An arginine on a helix of this GCN5-related N-acetyltransferase from Lachnoclostridium faces the antibody's heavy-chain loops, flanked in sequence by an isoleucine and a glutamate.

Target: MNVRKAIIKDIDGIMKIIEEAKAFLKEQGIDQWQNGSPNNEIILNDIKKEQGYVFEENQEIIAYMALCYGEDESYHKVYDGEWQCPNSIYGTIHRTAISSSYRGKGIARRLFQAAEDLCVNQRMESIRIDTHPNNELMKHLIIREGYQPCGYILLQQDGTKRLVYEKKLI

Starting antibody Fv: VH: QVQLQESGPGLVKPSQTLSLTCSFSGFSLSNKRIAMGWIRQPSGKGLEWLAHIYAYDRADYNPSLKSRLTISKDTSKNQVSLKITSVTAADTAVYFCARDDGDSDGFDSWGQGTLVTVSS VL: DIQMTQSTSSLSASVGDRVTITCRASQSIHDYLNWYQQKPGKAVKLLIYWASNLQSGVPSRFSGSGSGTDYTLTISSLQQEDFATYFCQQDYTGLYTFGQGTKLEIK

Backbone model:
């Protein structure tokens, strides 16, 4: 598996995986990504900001993430908990999606490892992620990767609740 | 080469606290993806997961037993321990220590188990 | 919590037979299912993880299949050493559960 920054020509491969992830969430009854988002515009913005990453196997795009460095406004107020590293310079994993053909083959583990390695190379002190409260699989995967639960936030764009997690890198 | 070895009291009286220790070698709890777990098996019965603990100190417990269980680790000694309070005859079982290495999503290495009998 | 049911507690078979052992989850677990083998006097052995992935060192006659709530362990040609008890286990959540076990006996 090879990890690289996403480029504009990747958009169709990325959006295929995003649509598969939306379908998977819908099958599980999770009300996340069911309002047309993420869409082409959001992914193109990730690419423009050099925050989008693709995962390749046999010249096929098999996974996607956005990795954002710096302060996230939605992360300012945490409820029923606290950040492990409240004053850290941190990276944040957003918009993860894995091809349906590769789900359950350790690709999630590799995605988290790549994000952490990239954050270390950028001298981030910690790494953060959020997930829907009903996404039992993602909650378990995050915990297995060594992230500590930190409570929940309310998303800026629509006020929805997300469980938040943090892993110290330094 | 991964090795796990359980040790325990063999015999415990009802109402006492059962203490178990798992000593391991061939890996370190410095990897945050590793979890160490305890599973038991009463004679002639199936496997029952009790608890597991991660290198970063998060522990998860079987909900039906949670009020009686404490899992802990000592990273410097390569040990994981389990305590079960207020034991009864229903706690008579073989107790297994096991490792989840974080790669295969299962308990990939198990100890041989140690028998604990709760009897007056 | 997620219950795992192995409806067959004991199964008789002969060397060379193709054997299937089934496991049902009380809800969808999306292939987060493991299979284990237990023999008297031996450490428990992980056979299959993620429903169908063969653990390193496990013979290729073992395979796993299924999806959603229904999962199967298959032994394509039974060997003498395969007579054991087999357990399924879910790790879809961090609160693990095992099936009751299926004992595979000599016919």
């Amino acid at each position: 598996m090879n990890v690289r920054k996403a480029i504009i020509k990747d958009i169709d491969g990325i959006m295929k995986i995003i649509e598969e992830a939306k379908a998977f969430l819908k099958e599980q009854g999770i009300d996340q990504w069911q309002n047309g988002s993420p869409n082409n515009e959001i992914i193109l913005n990730d690419i423009k900001k050099e925050q989008g990453y693709v995962f390749e196997e046999n010249q096929e795009i098999i996974a996607y993430m956005a990795l954002c460095y710096g302060e996230d406004e939605s992360y300012h107020k945490v409820y029923d908990g606290e950040w492990q590293c409240p004053n850290s310079i941190y990276g944040t994993i957003h918009r993860t999606a894995i091809s349906s053909s590769y789900r359950g083959k350790g690709i999630a583990r590799r995605l988290f490892q790549a994000a952490e390695d990239l954050c270390v190379n950028q001298r981030m002190e910690s790494i953060r992620i959020d997930t829907h409260p009903n996404n039992e699989l993602m909650k378990h995967l995050i915990i297995r990767e060594g992230y500590q639960p930190c409570g929940y936030i309310l998303l800026q764009q629509d006020g929805t609740k997300r469980l938040v997690y943090e892993k110290k890198l330094i | 080469q991964v090795q796990l070895q359980e040790s325990g009291p063999g015999l415990v009286k009802p109402s006492q606290t059962l203490s178990l220790t798992c000593s391991f070698s061939g890996f370190s709890l410095s990897n945050k993806r590793i979890a160490m777990g305890w599973i038991r098996q009463p004679s002639g019965k199936g496997l029952e997961w009790l608890a597991h603990i991660y290198a970063y100190d998060r522990a998860d417990y079987n909900p039906s037993l949670k009020s009686r269980l404490t899992i802990s680790k000592d990273t410097s000694k390569n040990q994981v321990s389990l305590k079960i309070t207020s034991v009864t005859a229903a706690d008579t079982a073989v107790y297994f220590c096991a490792r989840d290495d974080g790669d295969s999503d299962g308990f990939d290495s198990w100890g041989q188990g140690t028998l604990v009998t709760v009897s007056s | 919590d997620i219950q795992m049911t192995q409806s067959t507690s004991s199964l008789s078979a002969s060397v060379g037979d193709r054997v299937t052992i089934t496991c049902r989850a009380s809800q969808s677990i999306h292939d987060y299912l493991n299979w284990y083998q237990q023999k008297p006097g031996k450490a428990v052995k992980l056979l299959i993880y993620w429903a169908s992935n063969l653990q390193s060192g496990v013979p290729s006659r073992f395979s796993g299949s299924g999806s959603g709530t229904d999962y199967t362990l298959t032994i394509s040609s039974l060997q003498q050493e395969d007579f054991a008890t087999y357990f399924c286990q879910q790790d879809y959540t961090g609160l693990y559960t095992f099936g009751q076990g299926t004992k595979l006996e000599i016919k």

All structures are computed, and each effect on binding is a model's judgment of the interface rather than a measurement. H: and L: mark the antibody's heavy and light chains, each numbered sequentially, and unprefixed residues belong to the target. Each mutant is made from the best design so far, the incumbent, and compared with it.

## Mutant 1

What happens when L:Y32F is combined with L:T93D?

Prediction: The mutant ranks far lower. In the incumbent, L:Y32 in CDR-L1 rests on L137 and L141, while L:T93 in CDR-L3 grazes E136 and H140. The mutant cannot be placed reliably, and the effects of the lost hydroxyl and the added charge cannot be separated.

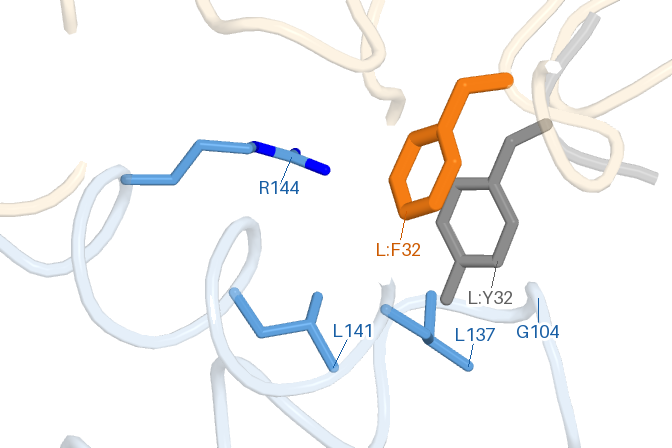
L:Y32F near G104, L137, L141 and R144, with the old side chain gray, the new one orange and target residues blue. Dashes in these pictures mark polar contacts in a single prediction; the discussion ignores those that don't recur across predictions.

## Mutant 2

How does H:D103F in CDR-H3 fare?

Prediction: It is expected to hurt badly. The aspartate's backbone hydrogen-bonds to R109, whereas the mutant has no dependable pose. A backbone contact alone does not explain why the side chain matters so much.

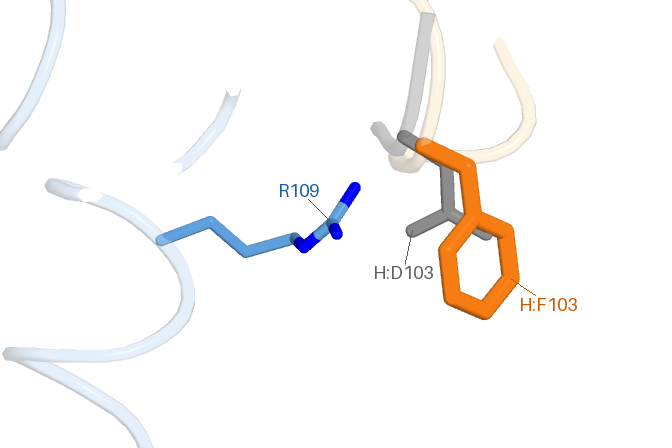
H:D103F beside R109, overlaid on the incumbent's pose.

## Mutant 3

What does L:G94H do in CDR-L3?

Prediction: Predicted binding is sharply reduced. The glycine only brushes H140, and with histidine the binding arrangement becomes uncertain. The loop may lack room for a ring, or may need glycine's flexibility.

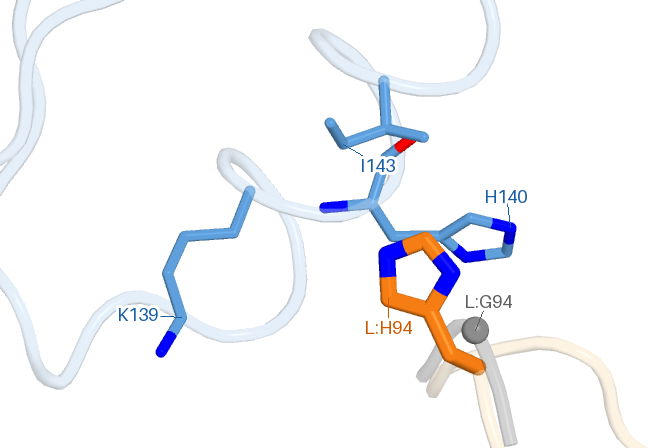
L:G94H near K139, H140 and I143.

## Mutant 4

How does L:D31N in CDR-L1 compare?

Prediction: It is predicted to boost binding greatly and becomes the incumbent. The aspartate has no lasting target contact, but asparagine hydrogen-bonds to the R103 backbone and lies against G104. Its amide can donate a hydrogen bond, which probably suits this loop better than a carboxylate does.

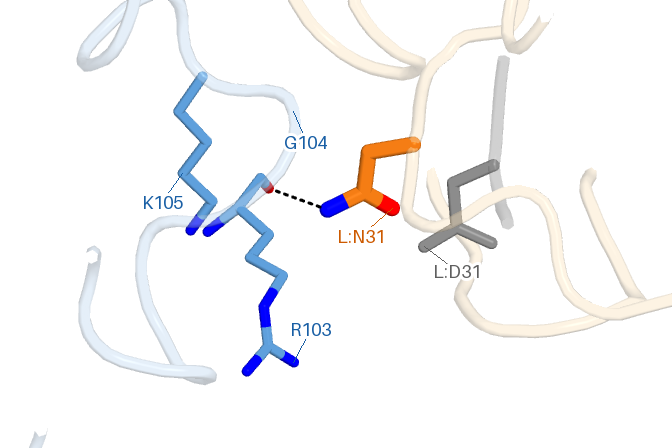
L:D31N beside R103, G104 and K105.

## Mutant 5

What follows from H:Y56F in CDR-H2?

Prediction: Predicted binding is essentially unchanged, so tyrosine stays. Hydrogen bonds to the I143 and Y147 backbones disappear, while the ring still meets I143, G146, Y147 and Q148 and adds P149. Ring packing seems to matter more than the hydroxyl.

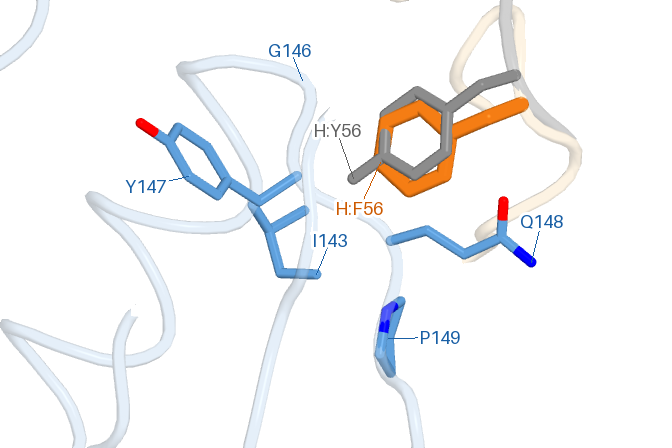
H:Y56F with I143, G146, Y147, Q148 and P149.

## Mutant 6

Where does L:Y32V rank?

Prediction: It ranks far lower. Tyrosine spans G104, L137 and L141, and the valine mutant yields no trustworthy pose. A short, branched side chain probably cannot cover this patch, hydrophobic though it is.

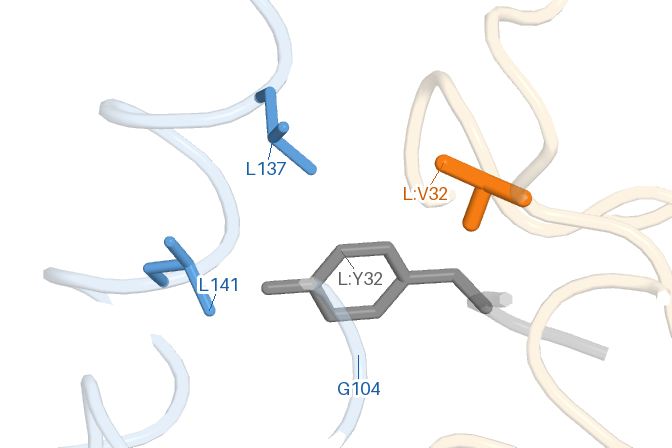
L:Y32V near G104, L137 and L141.

## Mutant 7

What is the effect of H:R58Y in CDR-H2?

Prediction: The edit is expected to help and is carried forward. Arginine leans on I143, whereas tyrosine reaches both I143 and P149, plausibly because a flat ring fits these nonpolar residues better. Elsewhere, L:T93 settles against E136.

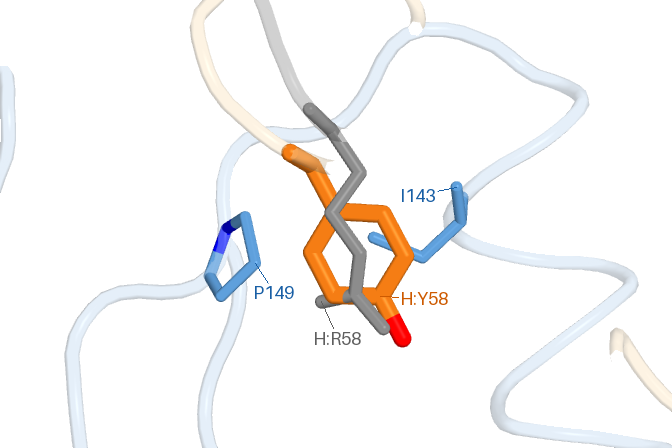
H:R58Y beside I143 and P149.

## Mutant 8

How do H:D100L and H:D101S act together in CDR-H3?

Prediction: Predicted binding is improved, and both edits join the incumbent. H:L100 packs against R144 in place of the aspartate's salt bridge. H:D101 has no steady contact, but H:S101 hydrogen-bonds to R144 through its backbone. H:R33 also gains a backbone hydrogen bond to R144, while L:D91 loses its salt bridge there. Packing and hydrogen bonds may outweigh the lost charge pairs, though neither edit can be credited alone.

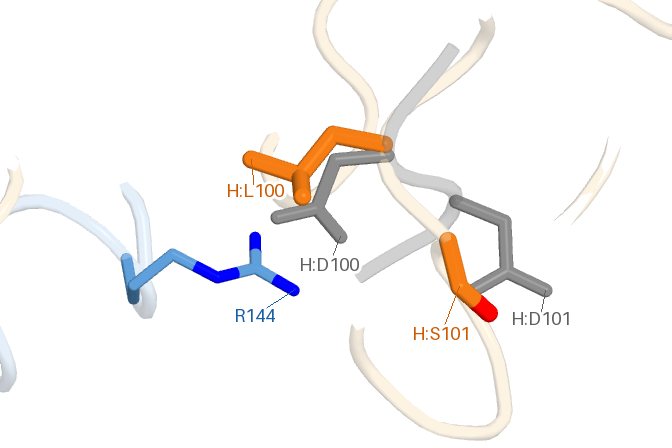
H:D100L and H:D101S around R144.

## Mutant 9

What comes of L:D91W in CDR-L3?

Prediction: This mutant is expected to be a much weaker binder. Aspartate hydrogen-bonds to H140 through both backbone and side chain, while tryptophan simply presses against H140 and L141. Bulk appears to be a poor substitute for those bonds, and heavy-chain contacts shift too.

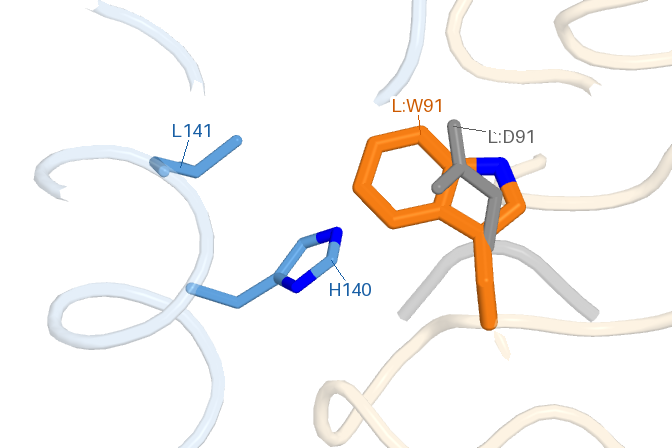
L:D91W beside H140 and L141.

## Mutant 10

How does H:R33T in CDR-H1 rank?

Prediction: It ranks lower. Despite lying near the like charges of R109 and R144, the arginine packs against R109, forms a salt bridge with E145 and makes a backbone hydrogen bond to R144. Threonine retains only packing with E145, suggesting that reach and charge are worth the nearby repulsion.

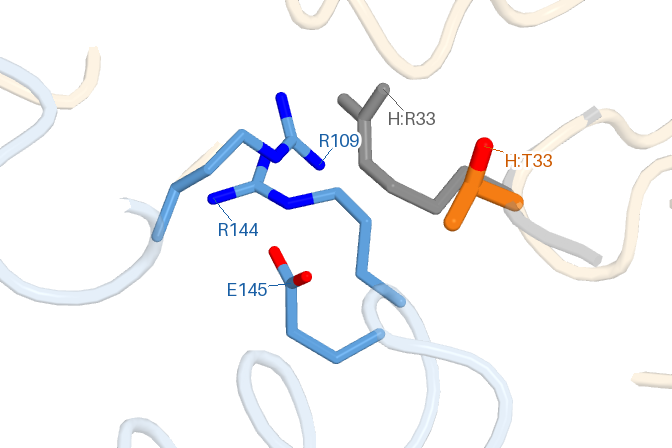
H:R33T with R109, R144 and E145.

## Mutant 11

What does L:Y92F do in CDR-L3?

Prediction: The mutant ranks about level, and the incumbent stands. Phenylalanine gives up tyrosine's hydrogen bond to Q28, stays on L137 and picks up F24. The added packing may offset the missing bond.

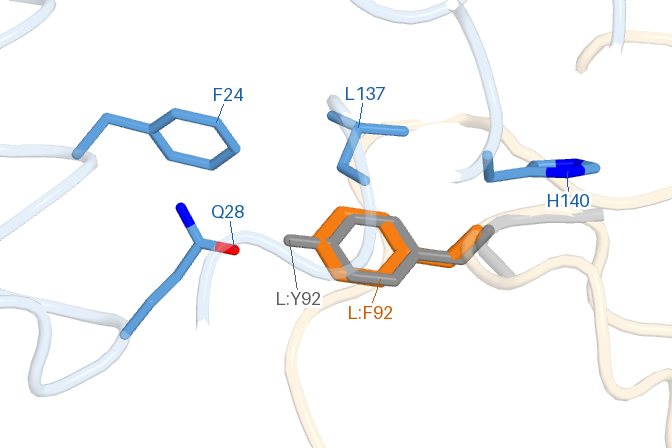
L:Y92F near F24, Q28, L137 and H140.

## Mutant 12

What happens with H:K32N in CDR-H1 plus L:N31Y?

Prediction: The pair is predicted to diminish binding. H:K32 hydrogen-bonds to the K168 backbone, whereas H:N32 merely skims R144, G146 and K167. L:Y31 rests on R103 and G104 but lacks asparagine's bond to the R103 backbone. Either edit, or both, could be responsible.

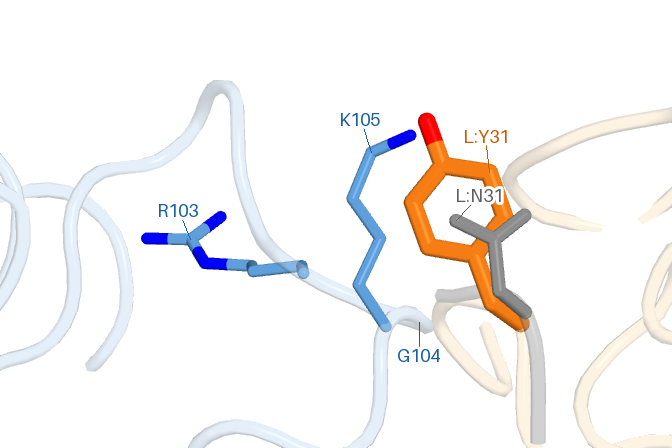
L:N31Y beside R103, G104 and K105.

## Mutant 13

How does H:R33Q fare?

Prediction: It is expected to hurt. Glutamine still touches E145, with a hydrogen bond replacing the salt bridge. As with threonine, H:D103 and H:S104 lose their backbone hydrogen bonds to R109. Both neutral replacements point to a role for arginine's charge, and perhaps its support of CDR-H3.

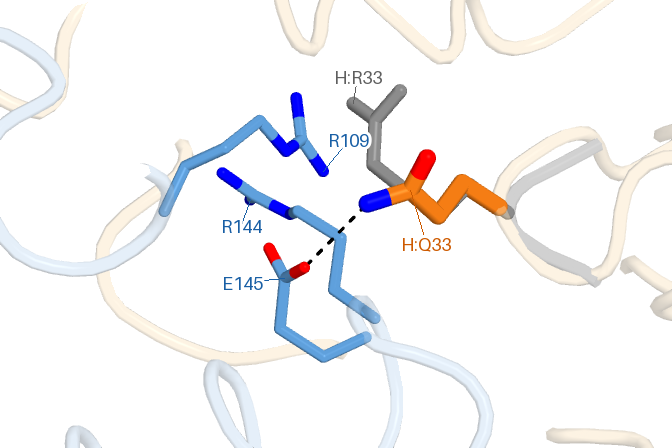
H:R33Q with R109, R144 and E145.

## Mutant 14

What results from pairing L:N31Y with L:Y32W?

Prediction: Predicted binding is greatly reduced. L:Y31 again trades the bond to the R103 backbone for packing, while L:W32 keeps L137 and L141 but loses G104. Heavy-chain backbone bonds to R144 and R109 are also lost. Two enlarged neighbors may crowd CDR-L1, but their separate effects are unknown.

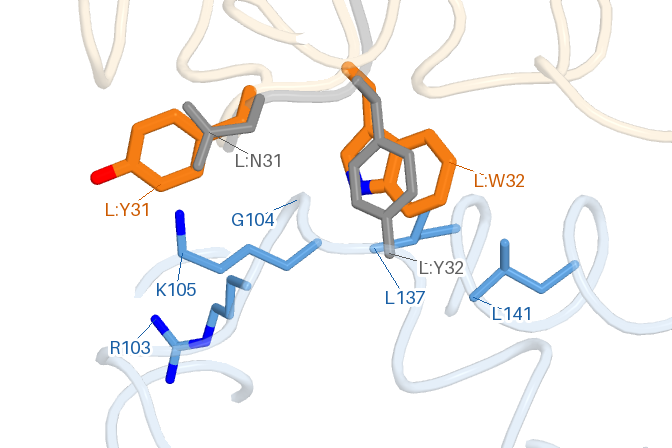
L:N31Y and L:Y32W near R103, G104, K105, L137 and L141.

## The resulting design

Mutant 8 is the best overall. It carries L:D31N, H:R58Y, H:D100L and H:D101S, ranks far higher than the start, and has a confidently modelled interface.

Final sequence: VH: QVQLQESGPGLVKPSQTLSLTCSFSGFSLSNKRIAMGWIRQPSGKGLEWLAHIYAYDYADYNPSLKSRLTISKDTSKNQVSLKITSVTAADTAVYFCARLSGDSDGFDSWGQGTLVTVSS VL: DIQMTQSTSSLSASVGDRVTITCRASQSIHNYLNWYQQKPGKAVKLLIYWASNLQSGVPSRFSGSGSGTDYTLTISSLQQEDFATYFCQQDYTGLYTFGQGTKLEIK

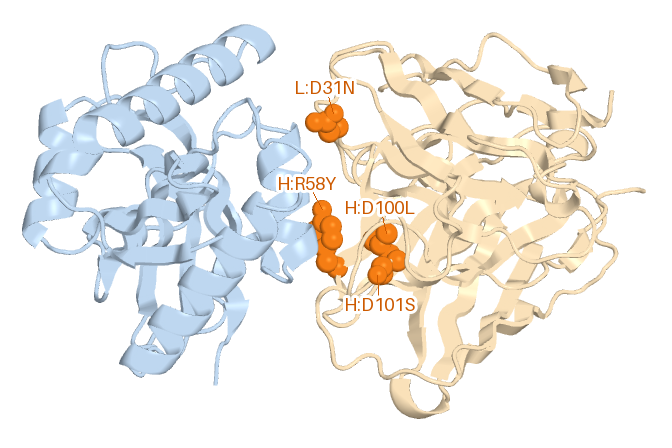
The final complex, with the target pale blue, the antibody pale orange and side chains that differ from the start as orange spheres.

On the light chain, the predictions favor an amide at L:N31 for the R103 backbone, tyrosine at L:Y32 over L137 and L141, and the compact L:D91 and L:G94 beside H140. On the heavy chain, they favor a long, positive side chain at H:R33 for E145 and aromatic rings at H:Y56 and H:Y58 along the stretch from I143 to P149. Around R144 they prefer a mixture: packing and a backbone bond from the H:L100 and H:S101 pair, with a salt bridge from H:D105.

The hydroxyls of H:Y56 and L:Y92 each appear dispensable. The predictions argue against bulky rings at L:D91, L:G94 or H:D103, shrinking L:Y32, enlarging L:N31 and L:Y32 together, and neutralizing H:R33.